Scientist: The target is the DUF4926 domain-containing protein from Pseudomonas japonica: MFKEYDVVVAVNSLSDQVFPGCTGVVLLCLDSDHYEVEFVDGDGESLEVLTVSEAALELKEDSGQS

The starting antibody Fv, numbered sequentially along each chain, is: VH: EVQLVESGGGLVQPGGSLRLSCAASGFSISKYAIHWVRQAPGKGLEWVAYISLKINSKSYADSVKGRFTISADTSKNTAYLQMNSLRAEDTAVYYCARVGSGKGFAYDYWGQGTLVTVSS VL: DIQMTQSPSSLSASVGDRVTITCRASQSIESWLAWYQQKPGKAPKLLIYSATTLQSGVPSRFSGSRSGTDFTLTISSLQPEDFATYYCQQSWQLPFTFGQGTKVEIK

Folding the sequences together gives this model.
């Protein structure tokens, strides 16, 4: 279960620009197990904002917490 | 014209090291992910690793984690695969391939391959 | 890891035959599947991506289809240049995995 502003990684192919390994930031926790996630490039620039299921995401350890 | 050229293969003893190069032309490796895929003699294809400078990401197959390192040099438009602690099961033709834009992450261009033989 | 199972492992066919190769994924991969052709001593060549889309420059006798986790590559009328080994590959999740290959030989 993810929280707003968690840093996550896509584990599945989600679009033409977002493939497994792409980093994103959770913007909203939606109903049930879906999230609005902003996926970013290596410079932190937005690639795409997608609504994705929890199953397509993995928590990335961005603050040193795990 | 899009082209990928591998080099650096050869004969090496178990425990040895090699560095493979994948020189790209006709596109920038800063914009397209490069994958390494290998094929043991008479066998099928096996994914090894990728690097994407666009999303600043790399990943490895479990069979090579801790032994292989993928990197890139944008000034030479070249990706590299450093292979350490080589084993007999690493014997294969190594291909580099480009992920095509808008092509379901399929590999639209491949190099000719470079042979790595690990034998005592 | 997602296993991709191709059948048959090999087949013999004549020029003009209709050839069908199947690939089954061990779990849902949606349509994130590609087909490649490989000739001896050469790199693989992309034929089909996204399960059904023909790569530019590939003859229209090649087609791809999907039914659930079953995927099919069809060659409608086999030509002399089509004798090769064919591989499917999933790009749904890492590691990207390939089928074991199907060798198409001259009868």
């Amino acid at each position: 279960m993810f929280k707003e502003y968690d840093v996550v990684v896509a584990v599945n192919s989600l679009s033409d620009q977002v493939f497994p390994g792409c980093t994103g930031v959770v913007l909203l926790c939606l109903d049930s197990d879906h999230y609005e996630v902003e996926f970013v490039d290596g410079d932190g620039e937005s690639l795409e904002v997608l609504t994705v299921s929890e199953a397509a995401l993995e928590l990335k350890e961005d603050s040193g917490q795990s | 014209e899009v082209q990928l050229v591998e080099s650096g293969g050869g004969l090496v003893q178990p425990g040895g090291s090699l560095r493979l190069s994948c020189a790209a032309s006709g596109f920038s490796i800063s914009k397209y992910a490069i994958h390494w895929v290998r094929q043991a003699p008479g066998k099928g294809l096996e994914w090894v690793a990728y690097i994407s400078l666009k999303i600043n990401s790399k990943s490895y197959a479990d069979s090579v984690k801790g032994r292989f390192t993928i990197s890139a040099d944008t000034s030479k438009n070249t990706a590299y695969l450093q292979m350490n602690s080589l084993r007999a099961e690493d014997t294969a033709v190594y291909y580099c391939a480009r992920v095509g834009s808008g092509k379901g992450f399929a590999y639209d261009y491949w190099g000719q391959g470079t042979l790595v033989t690990v034998s005592s | 890891d997602i296993q991709m199972t191709q059948s048959p492992s090999s087949l013999s066919a004549s020029v003009g035959d209709r050839v069908t190769i199947t690939c089954r994924a061990s779990q849902s991969i949606e349509s994130w599947l590609a087909w490649y052709q490989q000739k001896p001593g050469k790199a693989p060549k992309l034929l089909i991506y996204s399960a059904t889309t023909l790569q530019s420059g590939v003859p229209s006798r090649f087609s791809g289809s999907r039914s659930g986790t079953d995927f099919t590559l069809t060659i409608s009328s086999l030509q002399p240049e089509d004798f090769a080994t064919y591989y499917c590959q999933q790009s749904w999740q890492l590691p990207f995995t390939f089928g074991q290959g199907t060798k198409v030989e001259i009868k």

Colleague: All structures and binding outcomes here come from computation, not measurement.

Scientist: I'm worried that L:p.Trp32Phe, in the light chain, might hurt predicted binding. Should I be?

Colleague: Yes, binding is predicted to worsen. L:Trp32 in CDR-L1 rests against the target's Ser13 and Ser15, while the smaller phenylalanine reaches only Ser13. L:Phe96 also loses contact with target Pro20. Reduced coverage of this loop may be the cost.

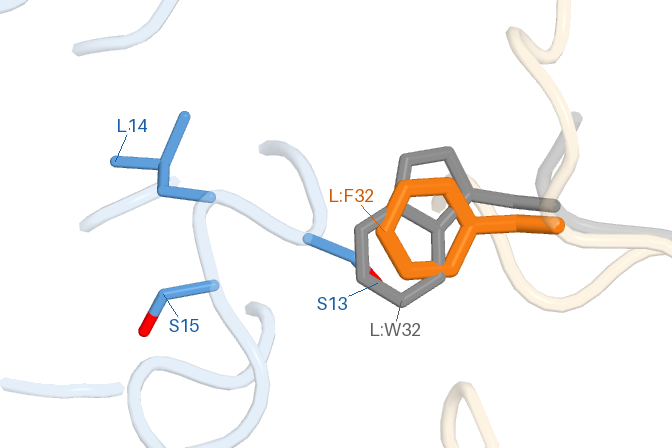
L:p.Trp32Phe beside target Ser13, Leu14 and Ser15, with the old side chain gray, the new one orange and target residues blue. Only one of the repeated predictions is pictured each time, with dashes for its possible hydrogen bonds; the text counts only contacts that most of the models share.

Scientist: Would H:p.Ile55Tyr/L:p.Ser91Gly, changing both heavy and light chains, strengthen the modelled grip?

Colleague: No, it weakens it greatly. H:Ile55 in CDR-H2 lies against target Phe19 and Cys22, and the backbone of L:Ser91 in CDR-L3 hydrogen-bonds to target Ser13. With both changed, the complex cannot be placed reliably, and this candidate alone cannot say which change is responsible.

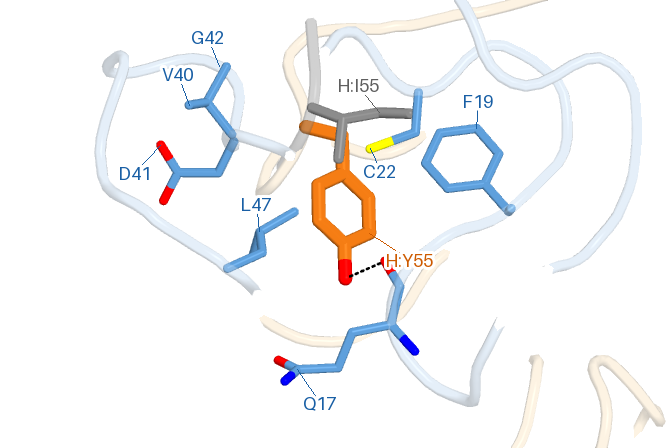
H:p.Ile55Tyr near target Phe19, Cys22, Asp41 and Leu47.

Scientist: Is the H:p.Gly102Phe candidate a better predicted binder than the current lead?

Colleague: No, they're on par. H:Gly102 in CDR-H3 only grazes target Asp16. Phenylalanine settles against it, but a nonpolar ring probably gains little beside a carboxylate, and L:Phe96 loses Pro20.

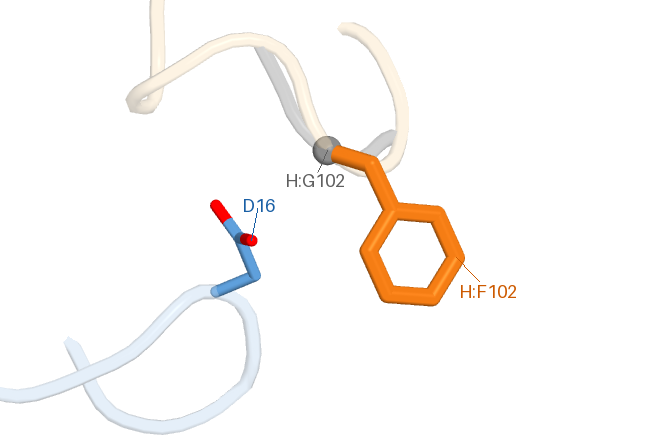
H:p.Gly102Phe beside target Asp16.

Scientist: Suppose someone swaps in H:p.Ile55Met. Is that an upgrade?

Colleague: Yes, a predicted upgrade, and it becomes the current lead. Methionine keeps the contacts with Phe19 and Cys22 and also reaches target Asp41 and Leu47. Its long, flexible side chain may suit this largely hydrophobic patch enough to offset two lost hydrogen bonds: H:Tyr50 to the Pro20 backbone, and L:Gln93 to target Asn12, which it now simply leans on.

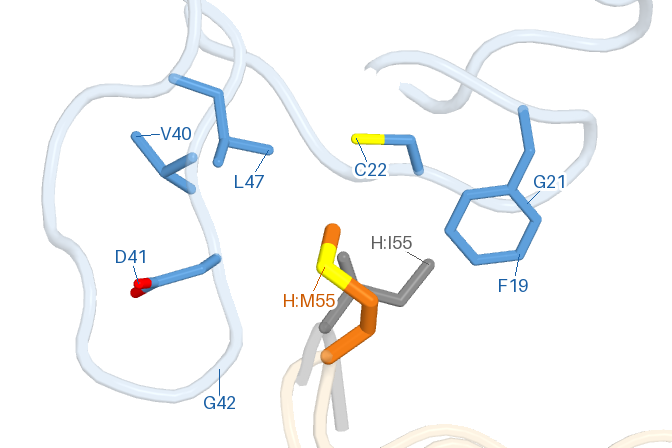
H:p.Ile55Met with target Phe19, Cys22, Asp41 and Leu47.

Scientist: Is L:p.Trp32Phe/L:p.Trp92Phe neutral?

Colleague: Yes, about neutral in the predictions. This time L:Phe32 reaches both serines. L:Phe92 in CDR-L3 keeps tryptophan's contact with Asn12 and its backbone hydrogen bond to Ser13. Elsewhere, gains such as an H:Gly104 bond to Asp16 accompany losses such as H:Met55 leaving Phe19. The effect of shrinking L:Trp32 seems to depend on its surroundings.

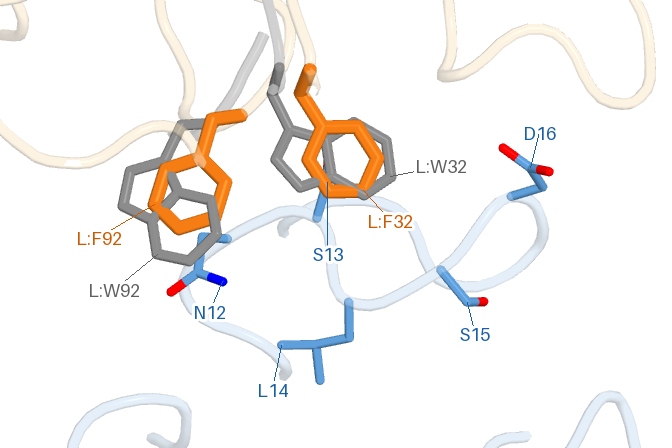
L:p.Trp32Phe/L:p.Trp92Phe along target Asn12 to Asp16.

Scientist: Should I worry about L:p.Ser91Trp?

Colleague: Yes, predicted binding falls sharply. The backbone hydrogen bond to Ser13 survives, so the contacts don't explain it. Perhaps the bulky ring crowds the antibody's own loops.

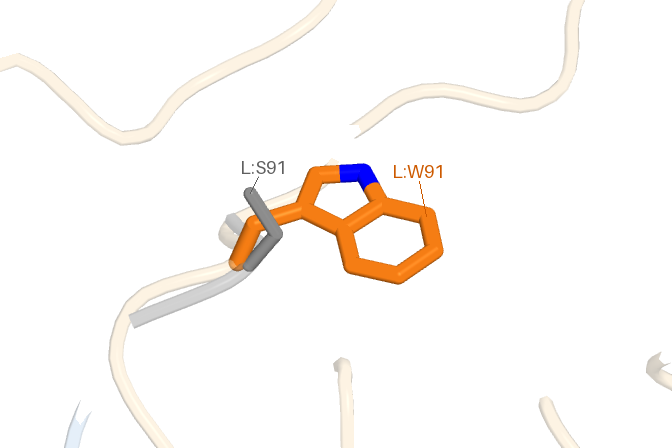
L:p.Ser91Trp, with no target residue close enough to be drawn.

Scientist: Would H:p.Gly102Leu tighten the modelled hold?

Colleague: No, it stays roughly where it is. Leucine lies against Asp16, which glycine only brushes, while H:Gly104 bonds to Asp16 and L:Gln93 to Asn12. As with phenylalanine, extra contact here brings no clear benefit.

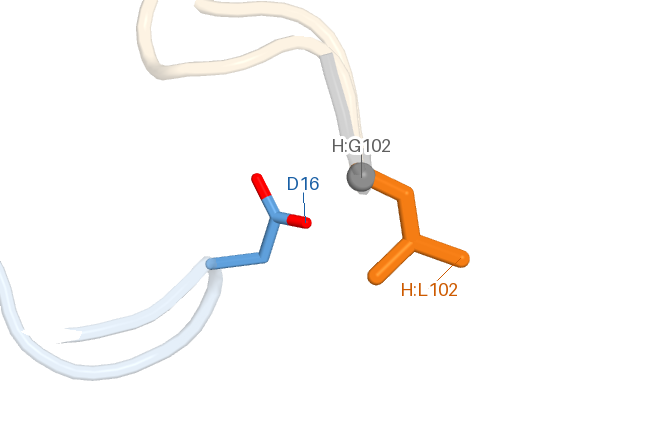
H:p.Gly102Leu next to target Asp16.

Scientist: Does the L:p.Trp92Val candidate beat the current lead?

Colleague: No, it's a poorer predicted binder. Valine retains the Asn12 contact and the backbone bond to Ser13, and L:Gln93 even regains its bond to Asn12. The contacts give no explanation, though a flat ring may cover Asn12 better than a short, branched side chain.

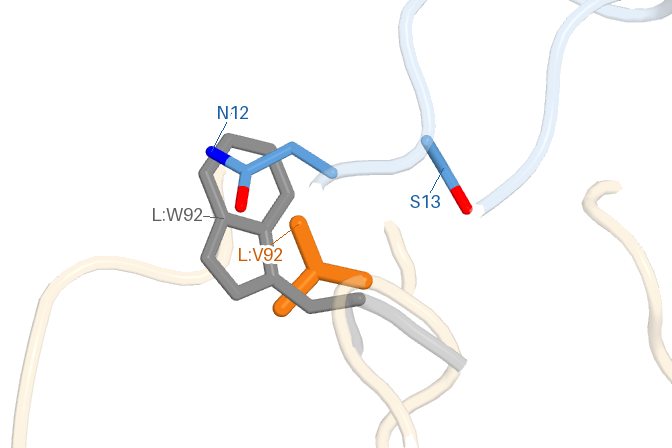
L:p.Trp92Val with target Asn12 and Ser13.

Scientist: Suppose H:p.Phe105Met goes in. An upgrade?

Colleague: No, a predicted downgrade. H:Phe105 in CDR-H3 spans target Ser13, Asp16, Val18 and Phe19, while methionine keeps only Phe19. H:Tyr50 also loses Phe19, and L:Gln93 loses Asn12. A flexible chain apparently fills this space less well than a ring.

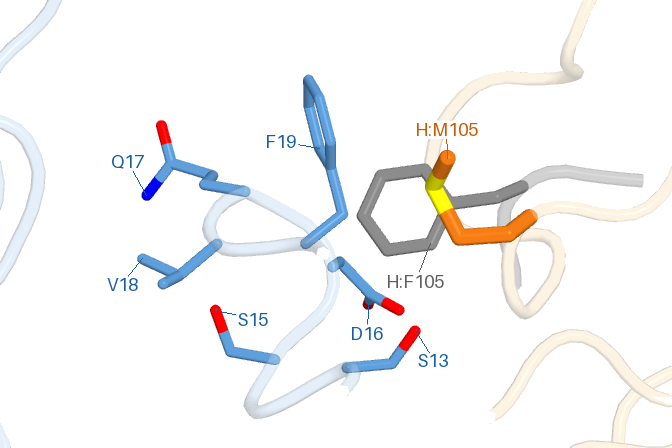
H:p.Phe105Met facing target Ser13, Asp16, Val18 and Phe19.

Scientist: Is H:p.Lys54Ser/H:p.Gly102Arg neutral for predicted binding?

Colleague: Yes, essentially. H:Lys54 in CDR-H2 pairs with target Gly42 backbone to backbone, which serine does equally well. H:Arg102 makes more contact with Asp16 than glycine does, but despite the opposite charges, no salt bridge appears.

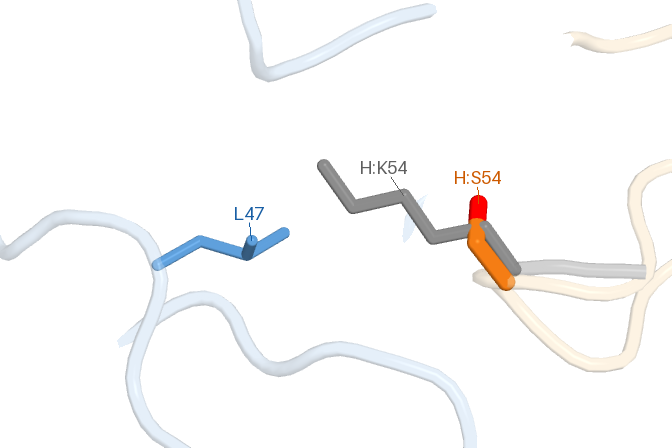
H:p.Lys54Ser near target Leu47.

Scientist: Might L:p.Trp92Tyr do harm?

Colleague: No, it seems to leave predicted binding alone. Tyrosine keeps both of tryptophan's interactions and adds a hydrogen bond to Asn12, as does L:Gln93. That fits the idea that an aromatic ring matters more here than extra hydrogen bonds.

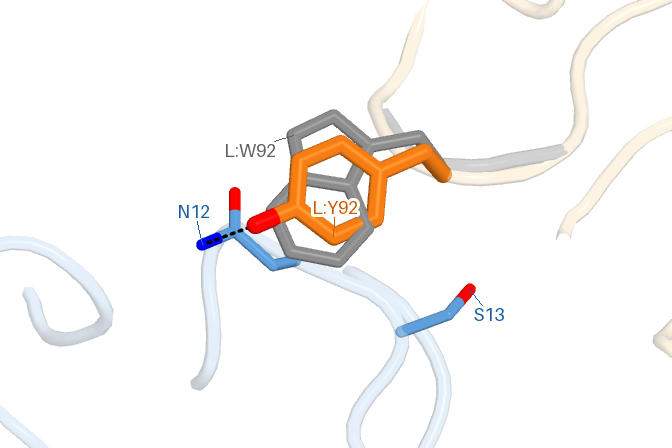
L:p.Trp92Tyr with target Asn12 and Ser13.

Scientist: Would H:p.Tyr50Pro/H:p.Phe105Leu strengthen the grip?

Colleague: No, the predicted grip is far weaker. H:Tyr50 in CDR-H2 rests on Phe19, whereas proline makes no lasting target contact and could distort the strand. H:Leu105 keeps only Phe19 of phenylalanine's partners, and L:Phe96 loses Pro20. Two rings vanish together, so the blame can't be divided.

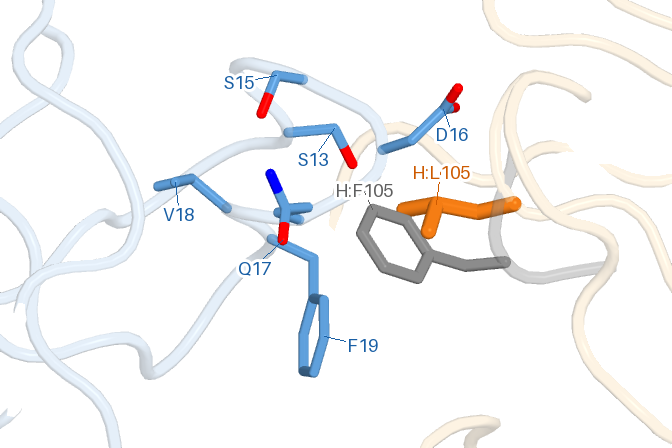
H:p.Phe105Leu facing target Ser13, Asp16, Val18 and Phe19.

Scientist: Is the candidate with only L:p.Ser91Gly better than the current lead?

Colleague: No, it's predicted to be much poorer. Serine's backbone bonds to Ser13, but with glycine no dependable binding arrangement emerges. Glycine may loosen CDR-L3; since tryptophan also fares badly, the position seems to need a small side chain. This change could account for the earlier result with H:p.Ile55Tyr, leaving that tyrosine's effect unknown.

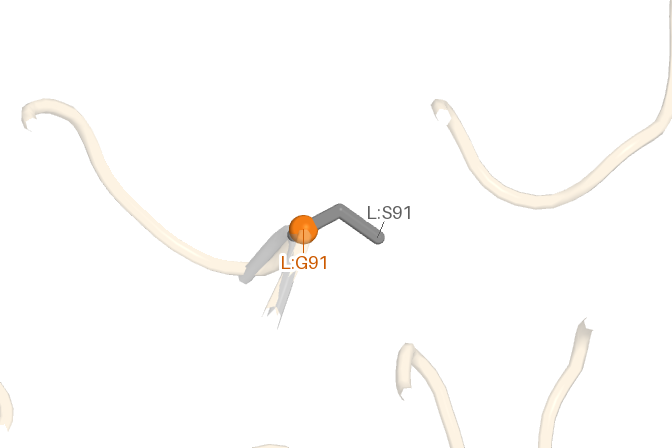
L:p.Ser91Gly, with no target residue near enough to be shown.

Scientist: Suppose we take H:p.Met55Val/H:p.Asn56Leu. Is that a step up?

Colleague: Yes, a predicted step up, and it becomes the current lead. H:Val55 gives up Asp41 and Leu47 but holds Phe19 and Cys22. H:Leu56 sits against Gly42, which asparagine only skims. H:Tyr50 and L:Gln93 recover their hydrogen bonds, and H:Ser57 adds one to the backbone of target Gly21. CDR-H2 may seat better overall, but neither change can be credited alone.

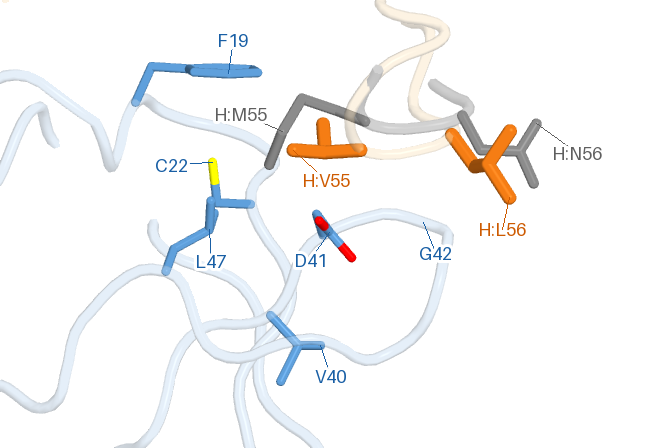
H:p.Met55Val/H:p.Asn56Leu with target Phe19, Cys22, Asp41, Gly42 and Leu47.

Scientist: Is H:p.Tyr50Ile/L:p.Leu94Val neutral?

Colleague: No, it's predicted to be detrimental. H:Ile50 still meets Phe19 but has no hydroxyl for the Pro20 backbone. In CDR-L3, L:Leu94 rests on Pro20, which the shorter valine hardly reaches. H:Ser52 gains Phe19, but H:Ser57 loses Gly21. Either change could loosen the hold around Pro20.

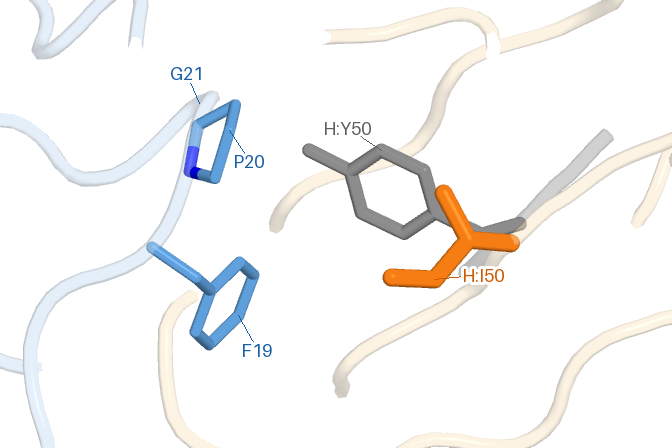
H:p.Tyr50Ile beside target Phe19, Pro20 and Gly21.

Scientist: Should H:p.Phe105His worry me?

Colleague: No, it's expected to enhance binding, and it becomes the current lead. Phenylalanine lies against Ser13, Ser15, Asp16, Val18 and Phe19. Histidine gives up Val18 but stays against Ser13 and Phe19, and hydrogen-bonds to Ser13 and the backbones of Ser15 and Asp16. H:Ser52 also picks up Phe19. A polar ring plausibly suits this loop by keeping the flat shape while satisfying its polar groups.

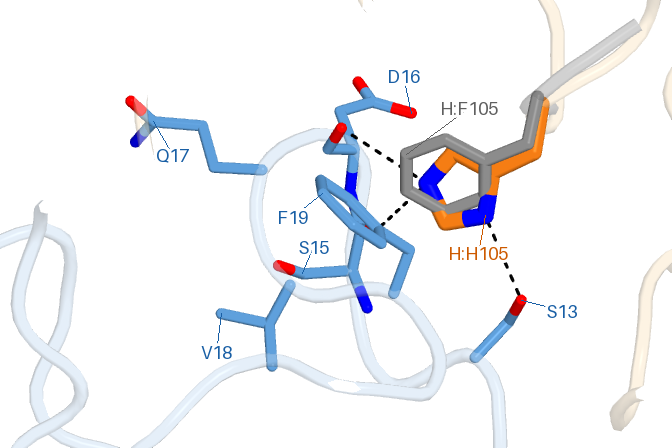
H:p.Phe105His with target Ser13, Ser15, Asp16 and Phe19.

Scientist: Would H:p.Val55Glu firm up the hold?

Colleague: No, the modelled hold weakens. Glutamate keeps Phe19 but trades Cys22 for Asp41, and H:Tyr50 loses its bond to Pro20. A negative charge probably sits badly on a hydrophobic patch bordered by aspartate.

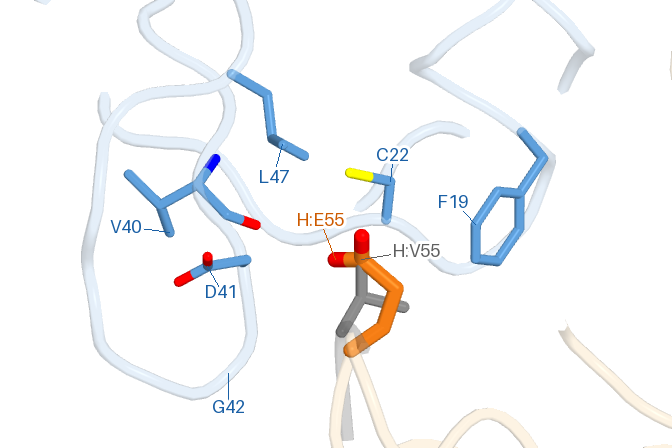
H:p.Val55Glu near target Phe19, Cys22 and Asp41.

Scientist: Does the H:p.Ser57Arg candidate outdo the current lead?

Colleague: No, it's predicted to bind less well. Arginine keeps serine's hydrogen bond to the Gly21 backbone and adds packing there, as L:Gln93 does on Asn12. However, it brings a positive charge close to target Lys60, and repulsion likely outweighs the gains.

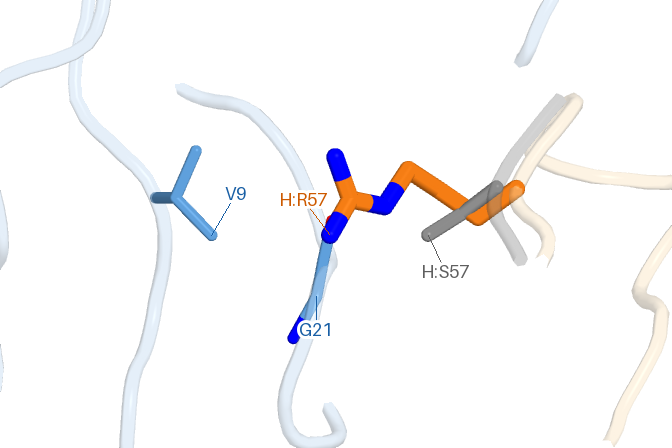
H:p.Ser57Arg near target Val9 and Gly21.

Scientist: Which design is best overall?

Colleague: The one carrying H:p.Ile55Val/H:p.Asn56Leu/H:p.Phe105His relative to the start. It is predicted to bind far better, with a confidently modelled interface. Its sequence is: VH: EVQLVESGGGLVQPGGSLRLSCAASGFSISKYAIHWVRQAPGKGLEWVAYISLKVLSKSYADSVKGRFTISADTSKNTAYLQMNSLRAEDTAVYYCARVGSGKGHAYDYWGQGTLVTVSS VL: DIQMTQSPSSLSASVGDRVTITCRASQSIESWLAWYQQKPGKAPKLLIYSATTLQSGVPSRFSGSRSGTDFTLTISSLQPEDFATYYCQQSWQLPFTFGQGTKVEIK

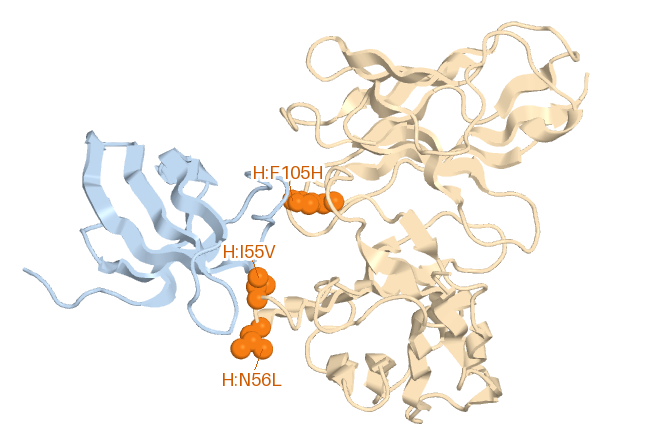
The whole final complex, with the target pale blue, the binder pale orange and side chains that differ from the start as orange spheres.

Scientist: So what does this target want from a binder?

Colleague: The predictions favor covering its stretch from Asn12 to Cys22, with support at Gly42. On the polar side, they favor histidine at H:105, serine at L:91 and an aromatic ring at L:92, with tryptophan the safer choice at L:32. Around Phe19, Pro20 and Cys22, they favor keeping H:Tyr50 and L:Leu94, and a hydrophobic residue at H:55, best as valine paired with H:Leu56. H:Ser57 supplies a hydrogen bond to Gly21 without adding charge.

H:102 tolerates varied side chains without benefit, and H:54 seems to act through its backbone. The predictions argue against glycine or great bulk at L:91, losing the rings at L:92 or H:105, a negative charge at H:55, and a positive charge at H:57 near the target's Lys60.